# Side-chain changes in a minibinder against ZapA

The target is the cell division protein ZapA from Clostridia. The site lies along its helices and mixes hydrophobic, polar and charged side chains. All structures and binding effects described here are computed, and none is measured.

Target sequence: MTNASQPKKVQVEIYNNTYNIKGNCDENHIRQVANYVDKKMNFIGQRNPHLSLKEIAVLTSINVADELFKLQNDYDKLVQVLEEGKKGIK

Starting binder, 89 residues: SMKEAVKALTREFARRARSAGRIIEEAAEAGESAKLVRKKRRALELAMRIIARLIERHIESGATSKASYRKLKNRPEAVFNTVLEFILQ

The binder meets the site mainly through helices 2 and 3. Residues belong to the binder unless marked as the target's.

## 1. A43Y, L54I and V83M

On helix 2, A43 grazes target L78, V81 and L82, and L54 grazes target L71 and Y75. V83, on helix 3, rests against target L78. The variant is predicted to bind far more weakly, and no reliable complex emerges. Larger side chains at 43 and 83 may crowd the same patch.

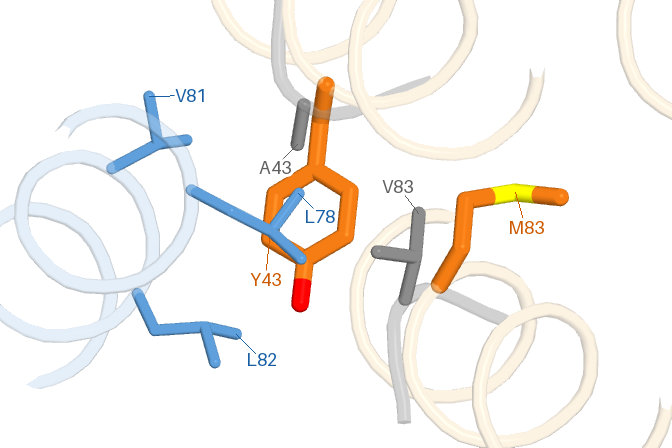
A43Y and V83M near target L78, V81 and L82, with old side chains gray, new ones orange and target residues blue. Each close-up shows one of several predicted models, with close polar atoms joined by dashes; the description keeps to bonds found in a majority of the models.

## 2. G62N and A63V

In the loop after helix 2, G62 brushes target N35 and K39, while A63 lies against target Q32. Predicted affinity is essentially unchanged, so the starting design stays. N62 only skims target N35, V63 has no stable partner, and E60 shifts from target Y36 and K40 to target K39. This edge appears tolerant.

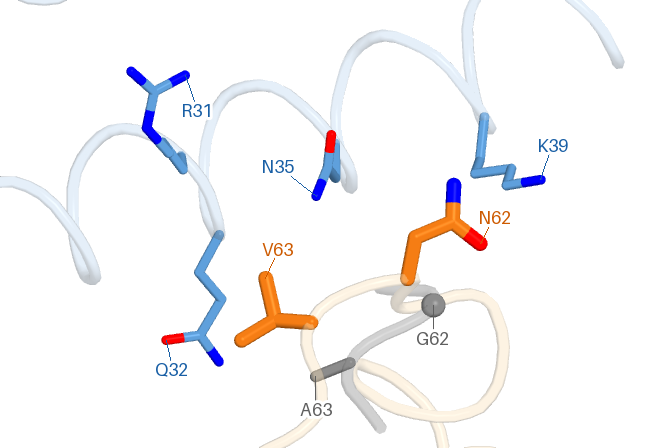
G62N and A63V beside target Q32, N35 and K39.

## 3. V83H and F86I

On helix 3, V83 covers target L78, and F86 covers target L82 and G85. Replacing both is predicted to impair binding severely. The binder cannot be placed with confidence, perhaps because polar histidine and smaller isoleucine cover this hydrophobic surface poorly.

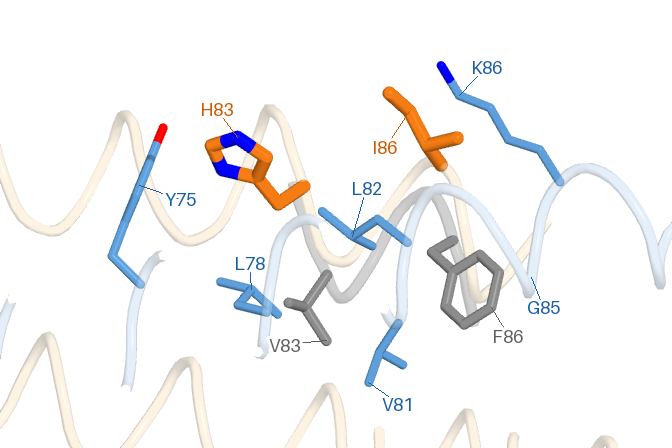
V83H and F86I with target L78, L82 and G85.

## 4. R42W, L46I and I50V

Along helix 2, R42 sits near the like-charged target K77, L46 contacts target K77 and L78, and I50 contacts target D74, Y75 and L78. Predicted affinity is much lower, with no dependable binding geometry. All three replacements are hydrophobic, suggesting a problem of shape.

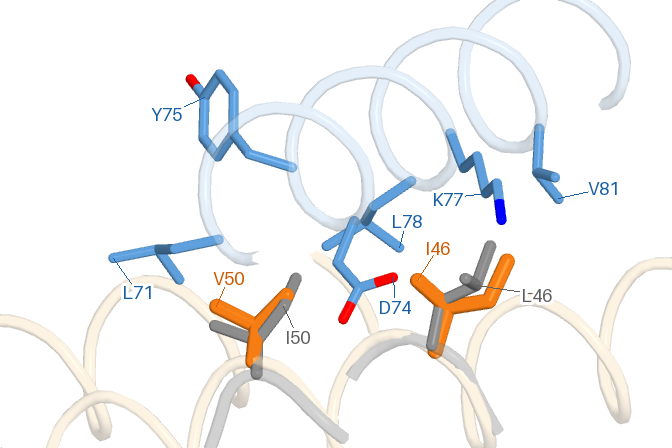
L46I and I50V facing target D74, Y75, K77 and L78.

## 5. R53K and K71H

R53 lies against target K70 and L71 and forms a salt bridge with target D74; K71, on helix 3, has no lasting contact. The variant is predicted to bind about equally well and is not kept. K53 retains target L71 and the bridge, probably because lysine is also long and positive.

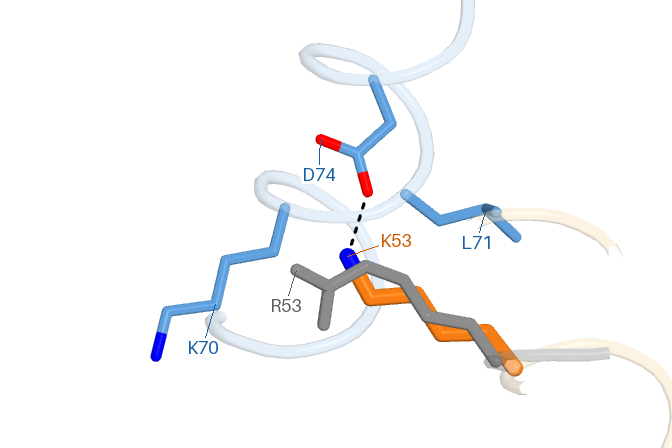
R53K beside target K70, L71 and D74.

## 6. A47F and R57F

On helix 2, A47 lightly touches target L78, and R57 leans on target Y36. The changes are predicted to diminish binding. Both phenylalanines keep those partners and V83 adds target L82, so the contacts do not explain the decline.

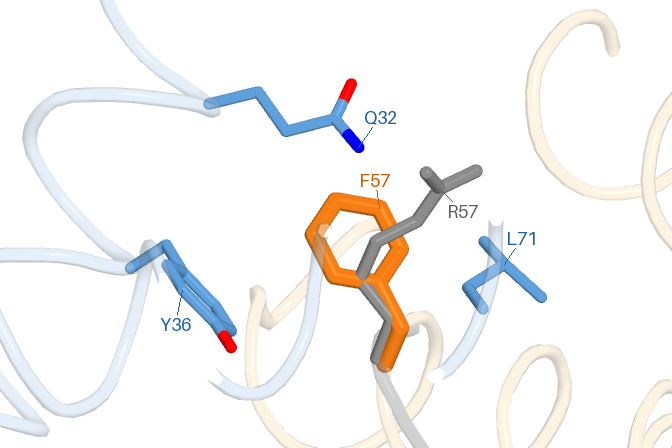
R57F among target Q32, Y36 and L71.

## 7. L36M and L54H

L36, early in helix 2, has no stable partner, and L54 only grazes target L71 and Y75. This pair is predicted to improve binding, giving the best design so far. M36 brushes target G85, while H54 packs against target L71 and hydrogen-bonds to target Y75. A polar ring plausibly suits the tyrosine hydroxyl, though neither change is tested alone.

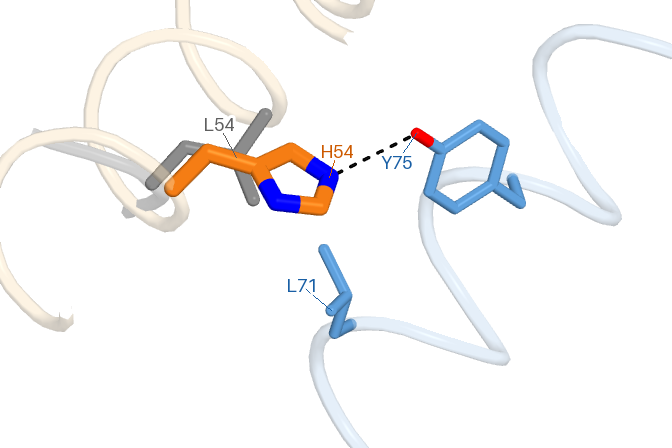
L54H with target L71 and Y75.

## 8. E26R and K35R

Neither E26 on helix 1 nor K35 on helix 2 consistently reaches the target. Predicted affinity holds level, and the changes are dropped. The arginines make no lasting contact either, which likely explains the result.

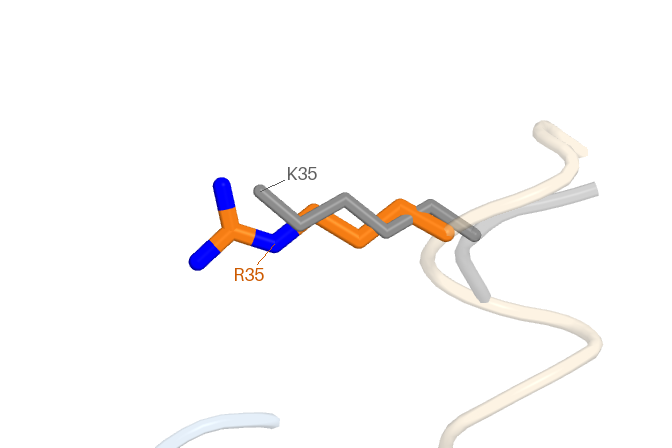
K35R, with no target residue close enough to draw.

## 9. I50V, H54I and S61I

I50 contacts target D74, Y75 and L78; H54 engages target L71 and Y75; S61 meets target N35 and Y36. By the model, the variant is far less likely to bind. V50 keeps only target D74, and I54 disengages. I61 adds target Q32, but A63 and V79 lose their packing. Uncovering target Y75 is a plausible cause.

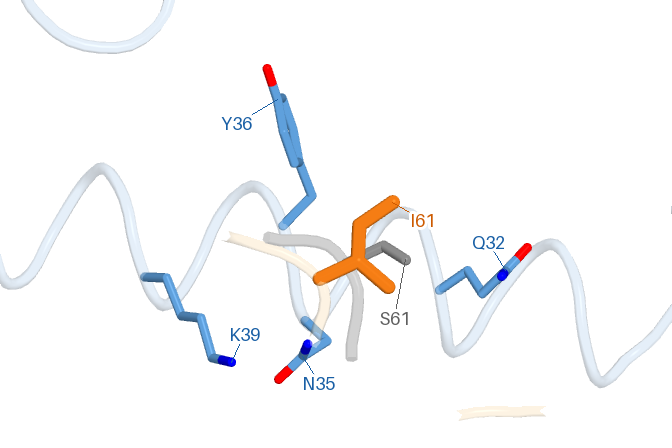
S61I near target Q32, N35 and Y36.

## 10. M36W, K39R and R53Q

M36 skims target G85, K39 now only skims target V81, E84 and G85, and R53 bridges to target D74. Predicted binding hardly moves, and the variant is set aside. W36 and R39 press against target G85, and R39 hydrogen-bonds to the backbone of target I89. Q53 hydrogen-bonds to target D74 and the target L71 backbone. These contacts may offset the lost bridge.

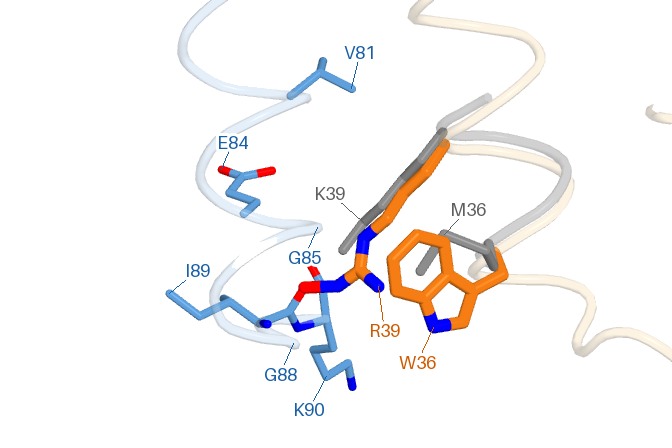
M36W and K39R around target E84, G85 and I89.

## 11. R53E and R57Q

R53 pairs with target D74, and R57 rests on target Y36. The changes are predicted to diminish binding sharply, leaving no credible complex. Since lysine and glutamine are tolerated at 53, repulsion between glutamate and target D74 is a reasonable suspect.

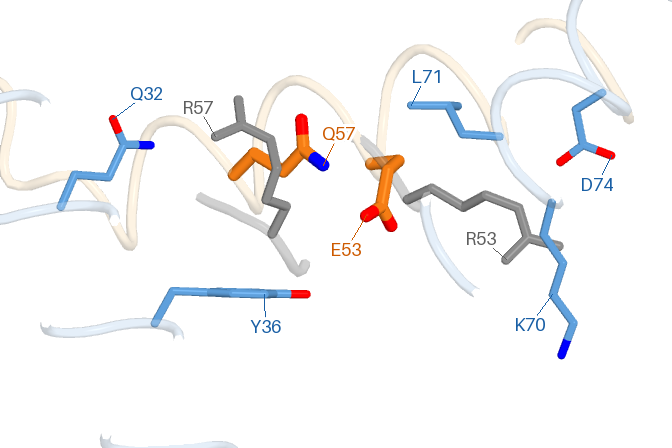
R53E and R57Q with target Y36, L71 and D74.

## 12. I50N and R75F

I50 sits against target D74, Y75 and L78, and binder R75, on helix 3, also touches target Y75. Predicted affinity is far lower, and the binder finds no reliable position. Burying polar asparagine may be costly, although R75F could contribute.

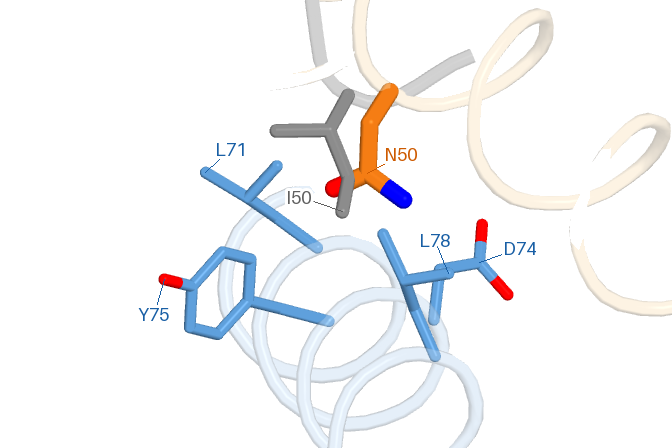
I50N amid target L71, D74, Y75 and L78.

## 13. K39L, R57I and S65D

K39 grazes target V81, E84 and G85, R57 contacts target Y36, and loop residue S65 has no steady partner. The combination is predicted to boost binding and becomes the best design so far. L39 packs against target V81 and E84, I57 keeps target Y36, and D65 brushes target N28 and Q32.

K35, R42 and I50 gain packing with target E84, V81 and L71, respectively, while R53 loses its bridge to target D74. Broader hydrophobic contact may be responsible, but no single change can be credited.

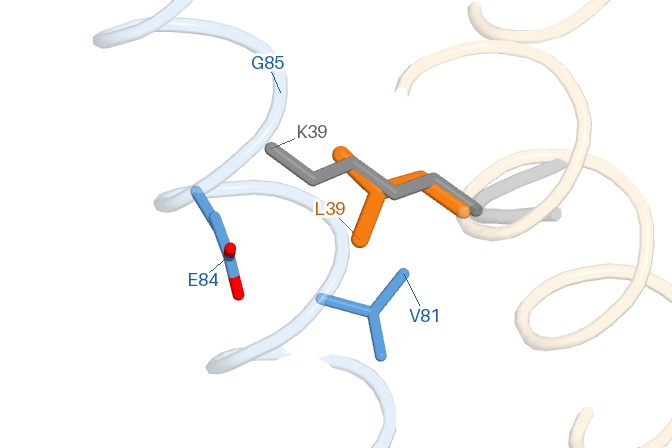
K39L beside target V81, E84 and G85.

## 14. L46N and I57L

L46 lies across target K77 and L78, and I57 meets target Y36. The variant is predicted to bind much more weakly. Both replacements keep their partners, but K35 and I50 lose their newly gained packing. Asparagine probably suits the nonpolar target L78 poorly, though I57L may share the cost.

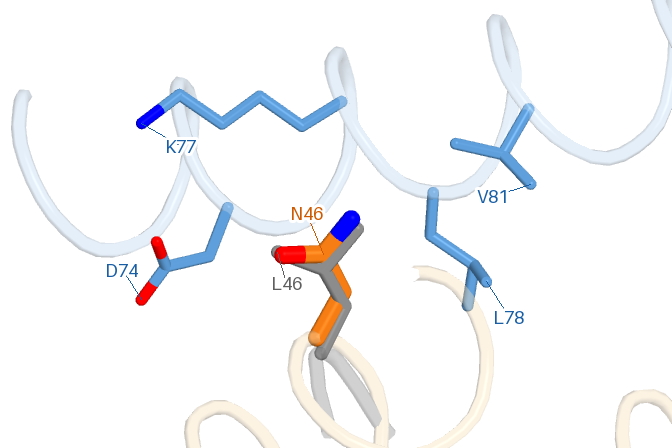
L46N facing target K77, L78 and V81.

## 15. L46Q, R49L and E60D

L46 covers target K77 and L78, and R49 bridges to target D74. E60 bridges to target K40 and hydrogen-bonds to target N35 and Y36. These changes are predicted to impair binding. Q46 keeps its packing and bonds to the target D74 backbone, L49 loses contact, and the shorter D60 bridges to target K39 instead. R53 regains target D74, apparently too little to offset the lost bonds and added polarity at 46.

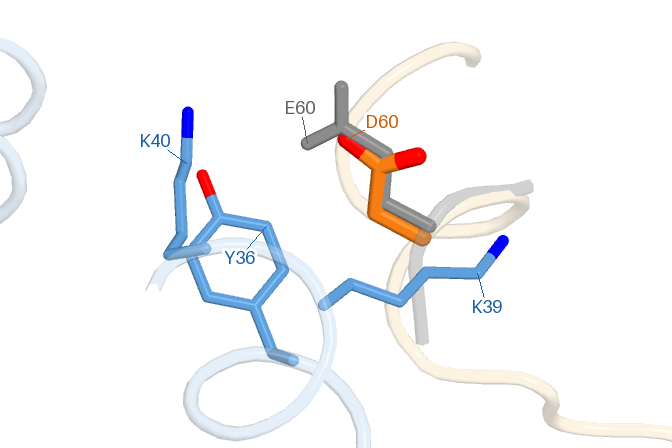
E60D with target Y36, K39 and K40.

## 16. L39I, L46M and I57L

L39 contacts target V81 and E84, L46 target K77 and L78, and I57 target Y36. Predicted affinity is lower. I39 trades target V81 for target G85, M46 adds target D74, and L57 keeps its partner. K35 and I50 lose packing as in variant 14, which shares I57L. Side-chain shape seems to matter even when hydrophobicity is preserved.

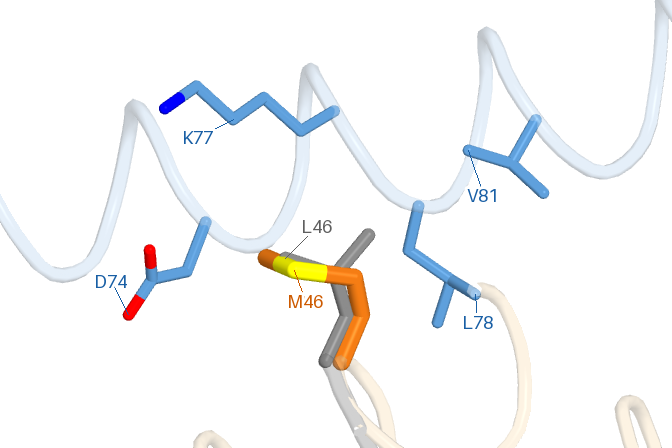
L46M near target D74, K77 and L78.

## 17. E32L, K35R and I59Q

Loop residue E32 lacks a steady partner, K35 forms a salt bridge with target E84, and I59 grazes target K39. By the model, the variant is about as likely to bind, and it is not adopted. R35 bonds to the target E84 backbone, perhaps compensating for the bridge, while L32 and Q59 merely brush target K90 and K39, respectively.

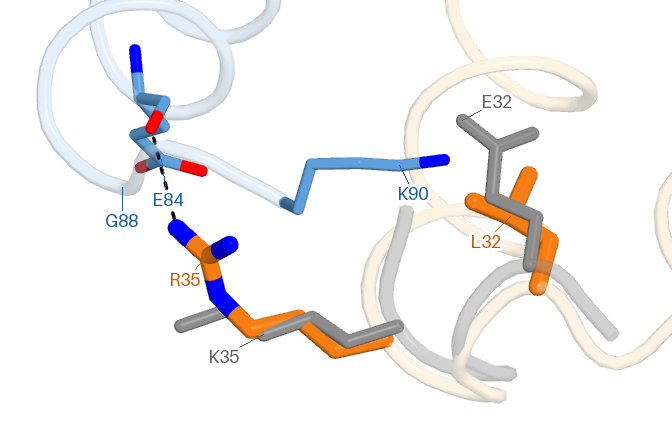
E32L and K35R near target E84, G88 and K90.

## The final design and what the target favors

Variant 13 is the best overall. It carries L36M, K39L, L54H, R57I and S65D and is predicted to bind far more tightly than the starting design.

Final sequence: SMKEAVKALTREFARRARSAGRIIEEAAEAGESAKMVRLKRRALELAMRIIARHIEIHIESGATDKASYRKLKNRPEAVFNTVLEFILQ

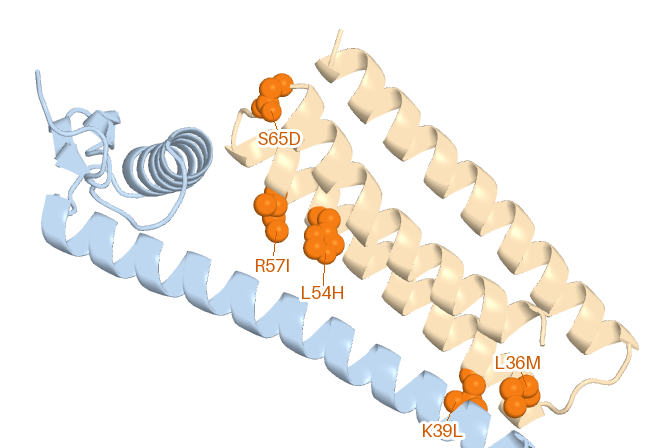
The final complex, with the target pale blue, the binder pale orange and side chains that differ from the start as orange spheres.

The predictions favor a hydrophobic stripe of L39, L46 and I50 along target L71, Y75, L78 and V81, flanked by V79, V83 and F86 against target Y75, L78 and L82. They also favor histidine at 54, hydrogen-bonded to target Y75, and isoleucine at 57 against target Y36. Around this core, K35, R49, R53 and E60 pair with target E84, D74, E67 and K40, respectively.

Because changes always come in groups, preferences at single positions remain inferences. The modelled outcomes argue against polar or reshaped side chains at 46 and 50, negative charge at 53, aromatic bulk at 43 and 47, and disturbing V83 or F86. Peripheral positions such as 26, 32, 62 and 71 appear freer to vary.